# A nanobody against a cyclic nucleotide-binding domain, mutation by mutation

The target is the cyclic nucleotide-binding domain-containing protein from an Acidobacteriota bacterium. Every structure and every ranking here comes from a structure prediction model; no assay has measured any of this binding. Residues are numbered sequentially along each chain as shown.

Target sequence: MLTVLEKVEILQKVPLFRDVPTESLARIAAIAQEVALEPRKVLYKENAAADTMFVVLEGEISLVANGQERQKLGPHRVAGALALLASTPQPESAVALLPTVALEIDQQEFHDVMADDFNVTRGILRAVIRQMSAESQG

Starting nanobody: EVQLQESGGGLVQAGGSLRLSCAASGSISKFFLVGWYRQAPGKQREVVAVIISGNSTAYVDSVKGRFTISRDNAKNTVYLQMNSLKPEDTAVYYCNVAFDIVTGRDEWGKGTLVTVSS

Co-folded model of the target and the binder:
């Protein structure tokens, strides 16, 4: 079982949380639950409400839309984050391909953290903007 | 109902190769996930290799670089090419297919024994 400090160290490696100060990362770590996902476990389904996101610690998750794999996510990648932040339906299903360990983060609890600590919200916004800029150049 | 039959197991010396086959009684092109699993004596069944959406693969670390999963949709067959075999690869190998992402419904084969001697 991971300690809060260990969770903070992991979250620091996640691009989405890169600009979130360490003290604020502790608030995210506090709501993150370590989960073990067996191969073939479906984390969430395409077009479903975006209730959770998953930070991969170990293993591999596939993002699938219309029966087609769109992306593979390994350690320190996040499944479901953009739809969770925007409160829009998930554009892809997520399924574990291998034994996977992840941090599961609930949408409502994450929104509460963002509402209570603007440093979290600002850091997330900076990361999303950075990602959007990189994708436009590619 | 799809039925699966594995073949190709046997006794092989360490460093050797085997090719496992899994023949399906129906079209495998409609399955979203197909794969090989193994169960060593006294251990839980574990994933070895999978194919998702027909062309993307994933392998457990202990077999990366040594094993290759593939499929032939025309023959409704899934393959596992096992090279550089080690004694710790000794197990009963099972084929599994998952029908769709929504239900999680799947089918298992009966297994084929692979024994790797040192």
């Amino acid at each position: 079982m991971l300690t809060v400090l260990e969770k903070v160290e992991i979250l620091q490696k996640v691009p989405l949380f890169r600009d979130v100060p360490t003290e604020s990362l502790a608030r995210i770590a506090a709501i993150a639950q370590e989960v073990a996902l067996e191969p073939r476990k479906v984390l969430y389904k395409e077009n479903a409400a975006a209730d959770t996101m998953f930070v991969v610690l170990e293993g591999e998750i596939s993002l699938v839309a219309n029966g087609q794999e769109r992306q593979k996510l390994g350690p320190h990648r996040v499944a479901g984050a953009l739809a969770l932040l925007a409160s829009t339906p998930q554009p892809e299903s997520a399924v574990a391909l291998l034994p996977t360990v992840a941090l599961e983060i609930d949408q409502q609890e994450f929104h509460d953290v963002m509402a209570d600590d603007f440093n979290v919200t600002r850091g997330i916004l900076r990361a999303v903007i950075r990602q959007m800029s990189a994708e436009s150049q590619g | 109902e799809v039925q699966l039959q594995e073949s190709g197991g046997g006794l092989v010396q360490a460093g050797g190769s085997l090719r496992l086959s899994c023949a399906a009684s129906g079209s495998i092109s409609k399955f979203f996930l197909v794969g090989w699993y193994r169960q060593a004596p006294g251990k839980q069944r574990e994933v070895v290799a999978v194919i998702i959406s027909g062309n993307s693969t994933a392998y457990v670390d202990s077999v990366k670089g040594r094993f290759t999963i593939s499929r032939d949709n025309a023959k409704n067959t899934v393959y596992l090419q096992m090279n550089s075999l080690k004694p710790e690869d000794t197990a009963v190998y099972y084929c599994n297919v998952a029908f769709d992402i929504v239900t999680g419904r799947d089918e298992w084969g009966k297994g084929t024994l692979v024994t790797v001697s040192s």

1. The first round combines F32R in CDR1 with I101F and D106E in CDR3. In the starting design, binder Phe32 only grazes target Val95, Ile101 packs against target Val42, Ser93 and Val95, and Asp106 forms a salt bridge with target Arg40. The triple mutant is predicted to bind worse, so the starting design remains the current lead. Arg32 now rests on target Gly67, Phe101 reaches Val64 and Val95 but leaves Val42 and Ser93, and Glu106 keeps the salt bridge. Elsewhere, Ser56 loses its H-bond to target Lys72 and the backbone of Val102 loses its H-bond to Lys45. One likely factor is that a charged Arg32 suits the nearby nonpolar valines poorly, though the three mutations are not separated.

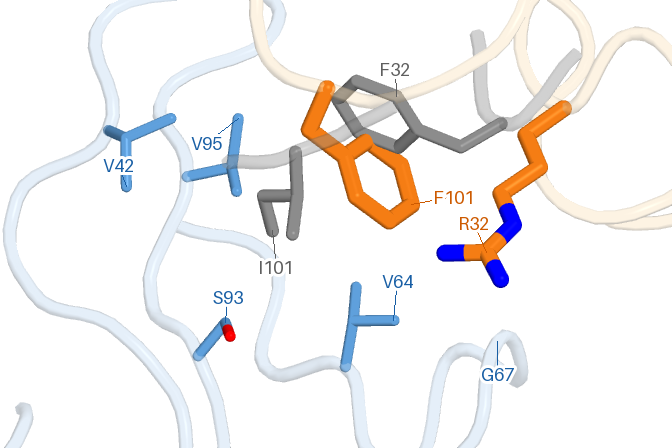
Close-up of F32R and I101F, with the old side chains in gray, the new ones in orange and target residues Val42, Val64, Gly67, Ser93 and Val95 in blue. Dashes in these pictures mark polar contacts in a single prediction; the discussion ignores those that don't recur across predictions.

2. This round tries I52V in CDR2 with A98L and V102I in CDR3. Binder Ile52 packs on target Leu97, Ala98 has no steady contact, and Val102 offers a backbone H-bond to target Lys45. Predicted affinity is higher, and the triple mutant becomes the current lead. Val52 still covers Leu97 and now also touches target Glu69, Leu98 lies against Arg40, and Ile102 packs on Lys45 in place of the backbone H-bond. Some contacts go, including that of binder Leu33 with Arg40. The larger nonpolar side chains at 98 and 102 probably help by covering more of the target, but the gain belongs to the set.

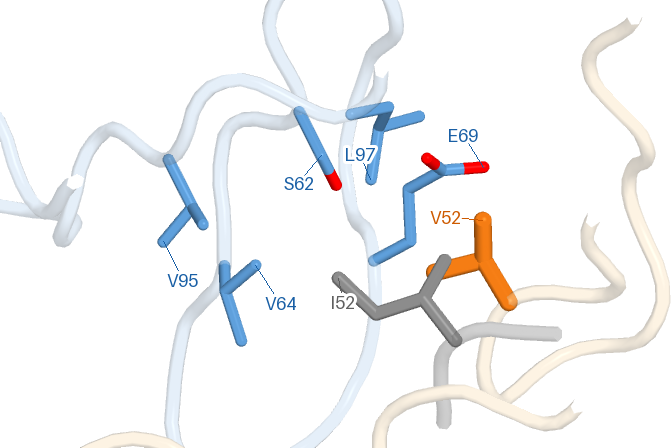
Close-up of I52V beside target residues Ser62, Val64, Glu69, Val95 and Leu97.

3. Next come L33V in CDR1 and N96H in CDR3. In the current lead, binder Leu33 packs on target Leu97, while Asn96 H-bonds to target Arg40. The pair ranks far worse and is dropped. Val33, a shorter side chain, has only marginal contact with Leu97, yet His96 keeps the H-bond to Arg40 and packs against it as well. These modest changes do not account for so large a drop, and the round cannot say which mutation matters more.

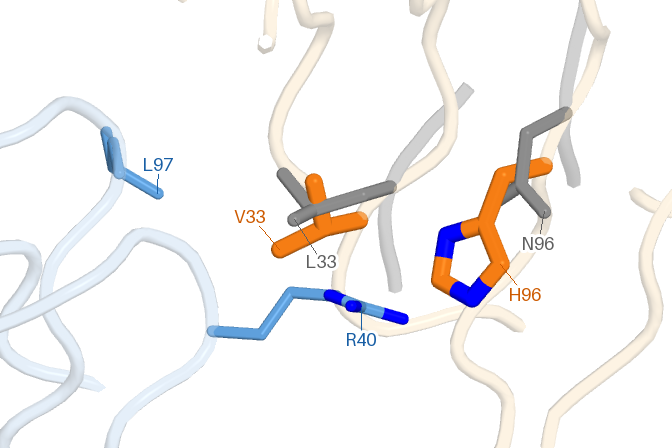
Close-up of L33V and N96H beside target residues Arg40 and Leu97.

4. Here S53T and S56K change CDR2 while D106S changes CDR3. Binder Ser53 uses its side chain to H-bond the backbone of target Gly67, Ser56 H-bonds to target Glu69, and Asp106 holds its salt bridge with Arg40. The triple mutant is predicted to bind far worse, and the current lead stands. The model no longer places the nanobody with confidence, so there are no new contacts to interpret. A plausible contributor is the loss of negative charge opposite Arg40, since serine cannot form a salt bridge.

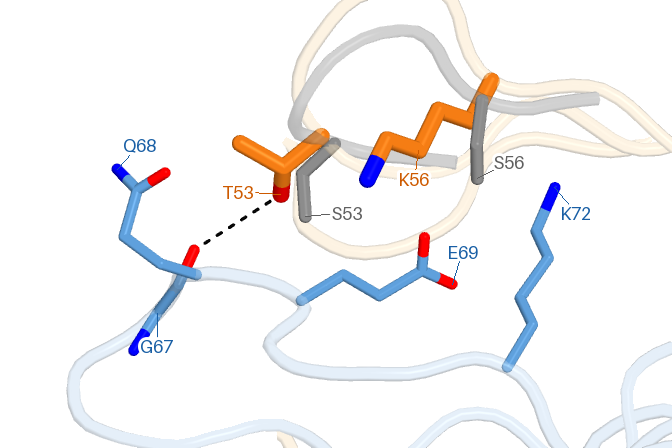
Close-up of S53T and S56K beside target residues Gly67, Gln68, Glu69 and Lys72.

5. Three CDR2 positions change together: V52H, S56Y and Y59W. Binder Val52 packs on target Glu69 and Leu97, Ser56 H-bonds to Glu69, and Tyr59 lies at the edge of contact with target Leu98. Predicted affinity is much lower, and the mutations are not kept. Again the model finds no dependable placement, leaving the cause open. All three new side chains are bulkier than the old ones, so crowding along this loop is a reasonable suspicion.

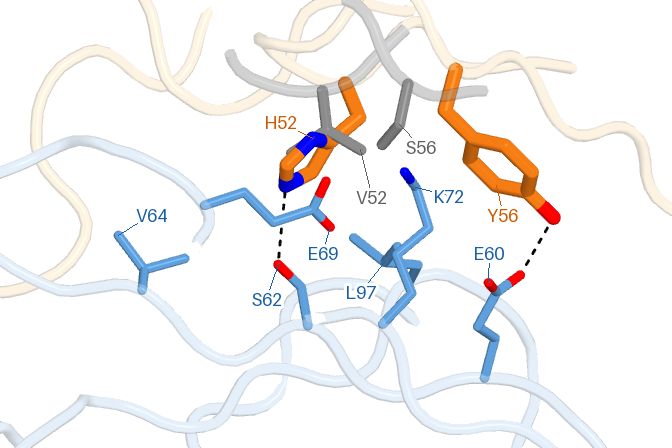
Close-up of V52H and S56Y beside target residues Glu60, Ser62, Val64, Glu69, Lys72 and Leu97.

6. This round pairs V52P and S53N in CDR2 with F99R in CDR3. Binder Val52 covers target Glu69 and Leu97, Ser53 H-bonds the backbone of Gly67 through its side chain, and Phe99 has no steady contact. The result is level with the current lead, which therefore stays in place. Pro52 keeps Glu69 but gives up Leu97, while Asn53 holds the Gly67 H-bond, packs on target Gln68 and adds a backbone-to-backbone H-bond with Glu69. Arg99 still touches nothing steadily. The gains around Asn53 may offset the loss at 52, as asparagine is larger than serine and still polar.

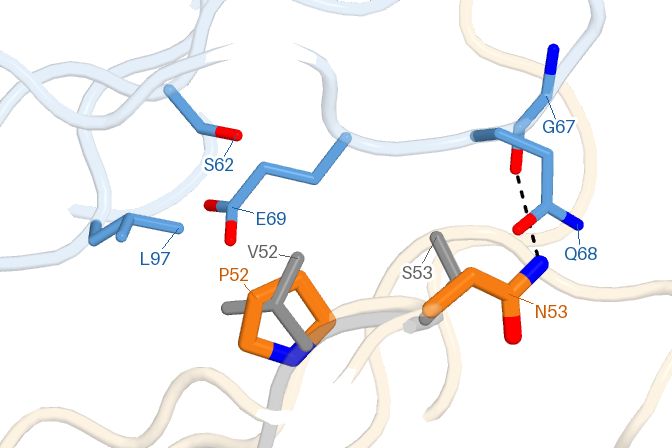
Close-up of V52P and S53N beside target residues Ser62, Gly67, Gln68, Glu69 and Leu97.

7. The mutations are F32Y in CDR1, V52R in CDR2 and I102R in CDR3. Binder Phe32 now packs on target Val64 and Val95, Val52 on Glu69 and Leu97, and Ile102 on Lys45. The combination ranks far worse, leaving the current lead untouched. No confident arrangement emerges, so its contacts cannot be read. One likely problem is Arg102, which would bring a positive charge toward the positively charged Lys45.

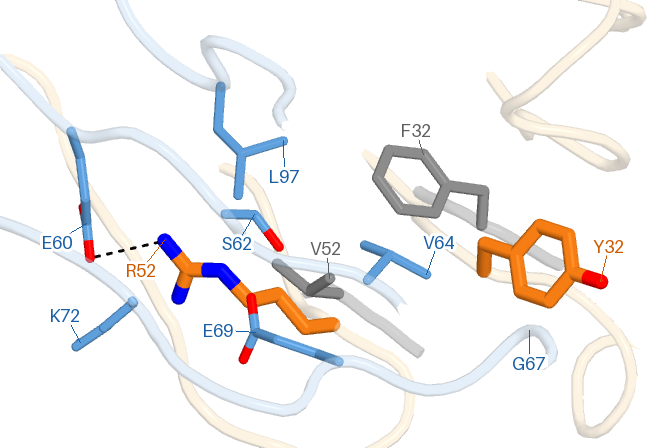
Close-up of F32Y and V52R beside target residues Glu60, Ser62, Val64, Gly67, Glu69, Lys72 and Leu97.

8. V52H returns, now with T57S in CDR2 and I101N in CDR3. Binder Val52 packs on target Glu69 and Leu97, the backbone of Thr57 H-bonds to target Lys72, and Ile101 packs on Val42 and Val95. The triple mutant is predicted to bind much worse and is set aside. The model cannot settle on a pose. His52 and Asn101 both put polar groups where nonpolar side chains had met nonpolar target residues, which probably costs binding, although their shares cannot be divided.

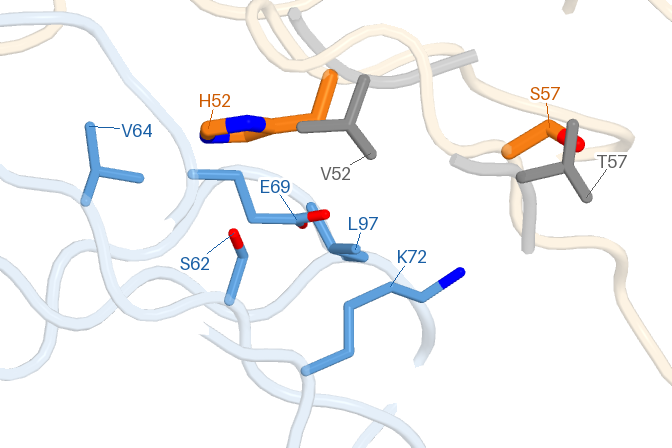
Close-up of V52H and T57S beside target residues Ser62, Val64, Glu69, Lys72 and Leu97.

9. L33Q in CDR1 joins I101P in CDR3. Binder Leu33 packs on target Leu97, and Ile101 on Val42 and Val95. The double mutant ranks better and becomes the current lead. Gln33 has little contact with Leu97, and Pro101 keeps Val95 but not Val42. Neighbors take over: binder Phe32 moves from Val95 to Leu97, and Ile102 picks up Val42. Ser53 trades its H-bond to the Gly67 backbone for one to the Glu69 backbone. This nonpolar compensation may explain why the direct losses do no harm, but the contacts do not clearly show where the improvement comes from.

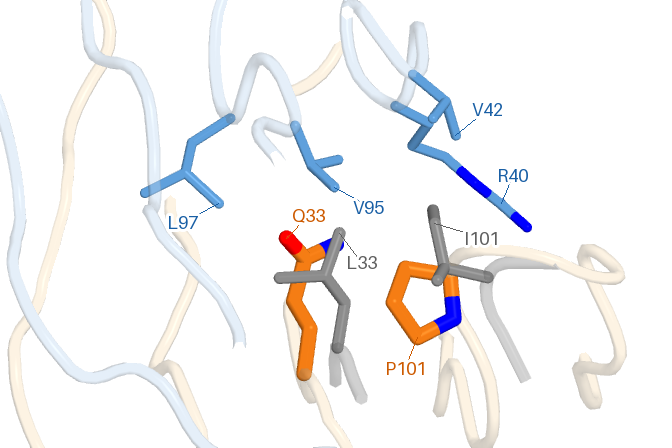
Close-up of L33Q and I101P beside target residues Arg40, Val42, Val95 and Leu97.

10. S53D in CDR2 is combined with P101I, which restores the earlier CDR3 residue. Binder Ser53 H-bonds the backbone of target Glu69 through its side chain, and Pro101 packs on Val95. Predicted affinity falls sharply, and both changes are discarded. The new complex has no trustworthy pose. Since Ile101 was present in an earlier lead, Asp53 is the stronger suspect: its negative charge would sit near the negative charge of Glu69. That remains an inference, because neither mutation is tested alone.

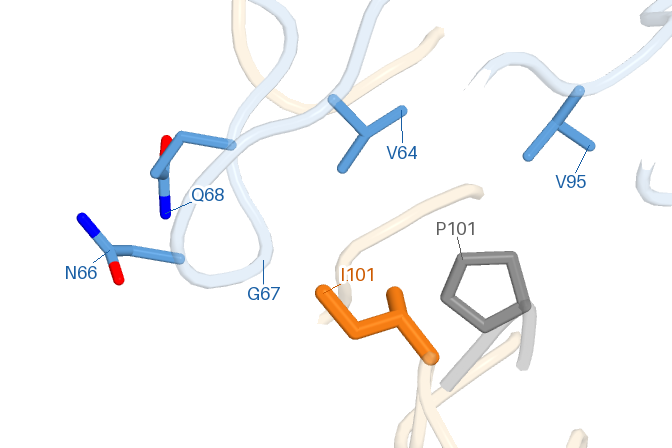
Close-up of P101I, the variant laid onto the earlier design's pose, beside target residues Val64, Asn66, Gly67, Gln68 and Val95.

11. F32L in CDR1 and L98V in CDR3 both replace one nonpolar side chain with another. Binder Phe32 packs on target Val64 and Leu97, while Leu98 lies against Arg40. The pair is predicted to bind far worse, so the current lead carries on. The model offers no reliable contacts for it. Leucine lacks phenylalanine's aromatic ring and valine is smaller than leucine, so both sites probably cover the target less well.

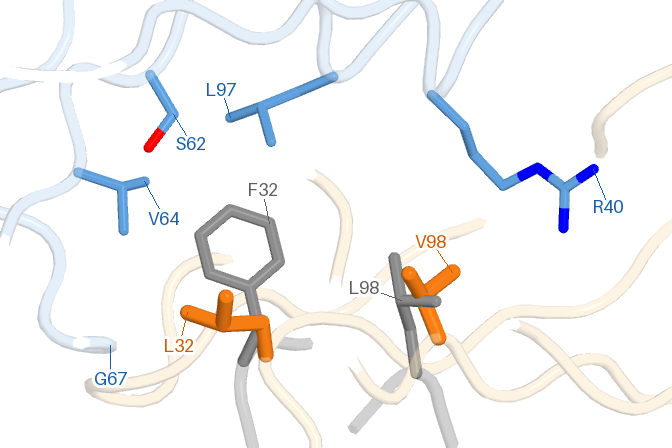
Close-up of F32L and L98V beside target residues Arg40, Ser62, Val64, Gly67 and Leu97.

12. The set is V52N and S53N in CDR2 with F99L in CDR3. Binder Val52 packs on target Glu69 and Leu97, Ser53's side chain H-bonds the Glu69 backbone, and Phe99 makes no steady contact. This version ranks far worse and is not carried forward. Asn52 turns to H-bond target Glu60 and pack on Lys72, and Asn53 is left with only slight contact to Glu69. Binder Gln33, Tyr37 and Asn96 gain H-bonds to Arg40, but Ser56 loses its H-bond to Glu69 and Thr57 its backbone H-bond to Lys72. Polar Asn52 is a poor match for Leu97, a likely part of the cause.

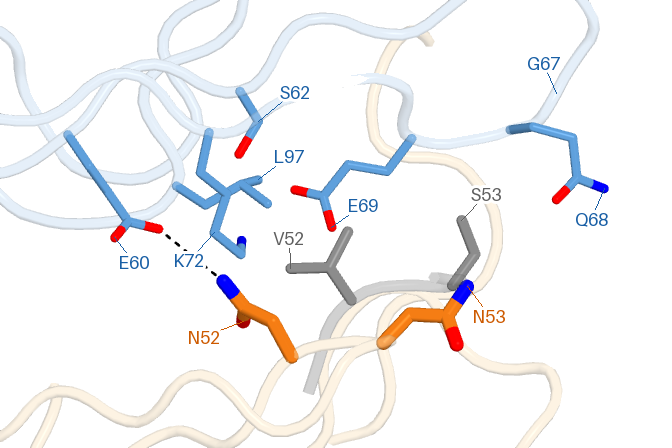
Close-up of V52N and S53N beside target residues Glu60, Ser62, Gly67, Gln68, Glu69, Lys72 and Leu97.

13. S53N now appears beside G54S, its neighbor in CDR2. Binder Ser53 H-bonds the backbone of target Glu69 through its side chain, and Gly54 has only slight contact with Glu69. The double mutant is predicted to bind better and takes over as the current lead. Asn53 H-bonds the backbones of Gly67 and Glu69 and the side chain of Gln68, which it also packs against. Ser54 H-bonds to Glu69 and packs on it, and the backbone of binder Gly104 gains an H-bond to Arg40. The added polar side chains probably suit this polar stretch of the target, though their effects remain joined.

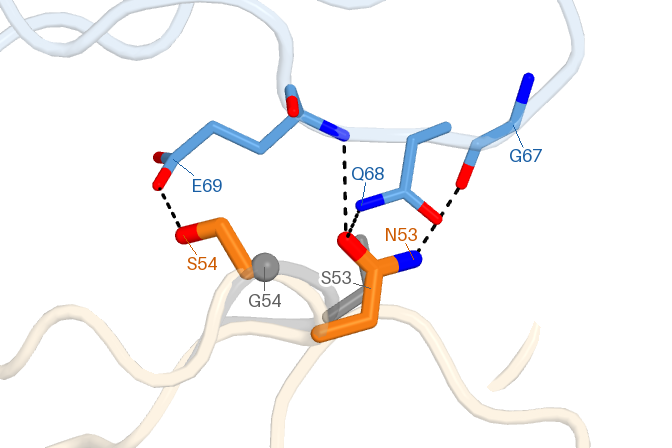
Close-up of S53N and G54S beside target residues Gly67, Gln68 and Glu69.

14. V52N comes back, this time with S54H. Binder Val52 packs on target Glu69 and Leu97, and Ser54 both H-bonds to and packs on Glu69. The pair ranks far worse, and the current lead is retained. Asn52 H-bonds to Glu69 but no longer covers Leu97, while His54 shifts to Gln68. Asn53 loses its contacts with Gln68 and its H-bond to the Glu69 backbone, even as Phe32 gains contacts with Gly67, Gln68 and Glu69. The larger His54 may displace Asn53, with the polar Asn52 adding to the cost.

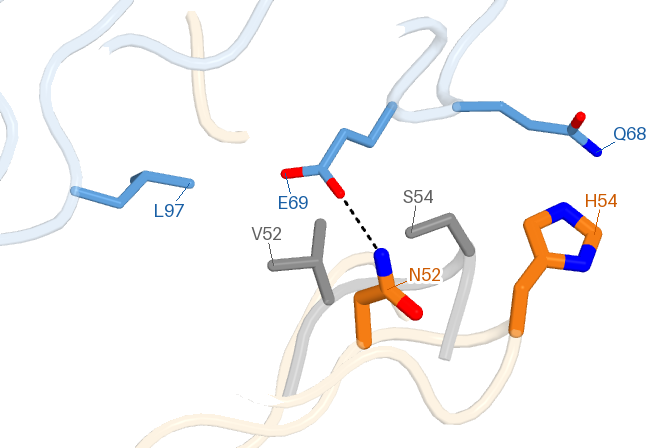
Close-up of V52N and S54H beside target residues Gln68, Glu69 and Leu97.

15. V52T in CDR2 is tried with F99L in CDR3. Binder Val52 packs on target Glu69 and Leu97, and Phe99 again has no steady contact. Predicted affinity is essentially unchanged, so the current lead is not replaced. Thr52 keeps both packing contacts and adds an H-bond to Glu69, while Leu99 still touches nothing steadily. Threonine is close to valine in size, which may be why it is tolerated; the extra H-bond brings no visible benefit.

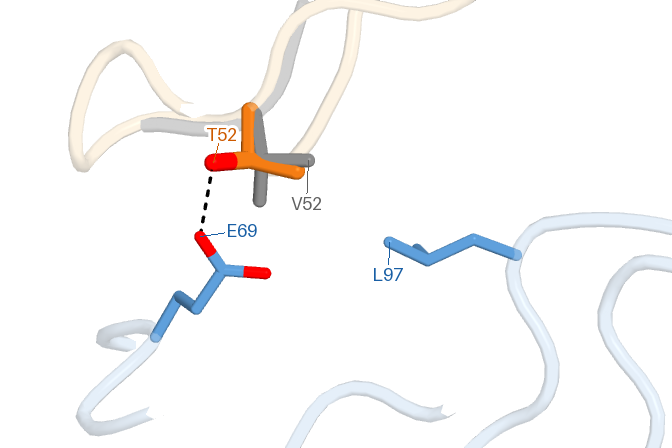
Close-up of V52T beside target residues Glu69 and Leu97.

The best design overall is the one from round 13. It carries L33Q, I52V, S53N, G54S, A98L, I101P and V102I, and is predicted to bind far better than the starting nanobody.

Final nanobody: EVQLQESGGGLVQAGGSLRLSCAASGSISKFFQVGWYRQAPGKQREVVAVIVNSNSTAYVDSVKGRFTISRDNAKNTVYLQMNSLKPEDTAVYYCNVLFDPITGRDEWGKGTLVTVSS

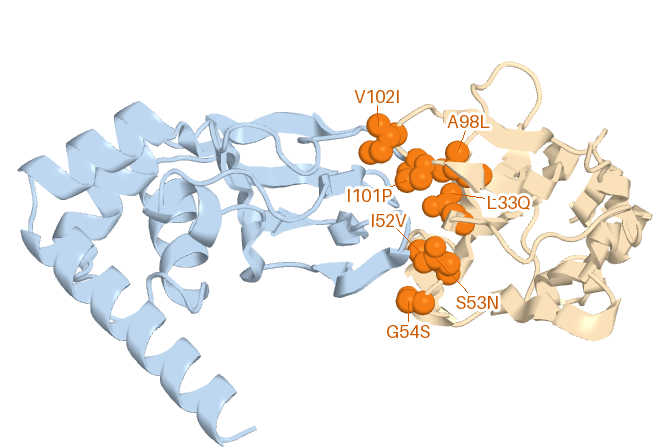
The whole final complex, with the target in pale blue, the binder in pale orange and the side chains that differ from the start as orange spheres.

What this target wants, as far as the predictions go, is a binder that matches a nonpolar patch beside a polar, charged edge. Over target Val64, Val95 and Leu97, they favor Phe at binder position 32 and a compact side chain at 52. Valine serves well there and threonine or proline appears tolerable, whereas every set containing His, Asn or Arg at 52 fares far worse. At 101, proline is in the best design, and the set with polar Asn does badly.

Along target Gly67, Gln68 and Glu69, small polar side chains look best: Asn at 53, Ser at 54 and Ser at 56. Asn53 depends on its surroundings, having also appeared in a level set and a much poorer one. Asp at 53 and bulky residues at 54 or 56 are best avoided, though each was tested only in combination.

Around target Arg40, the predictions favor an acidic residue at 106, which can form a salt bridge, and Leu at 98. Near Lys45, a nonpolar Ile at 102 looks preferable to a positively charged residue. Position 33 is harder to read: Gln belongs to the best design, but contacts do not explain why. Position 99 makes no steady contact in any pose that can be read, so it offers little to build on.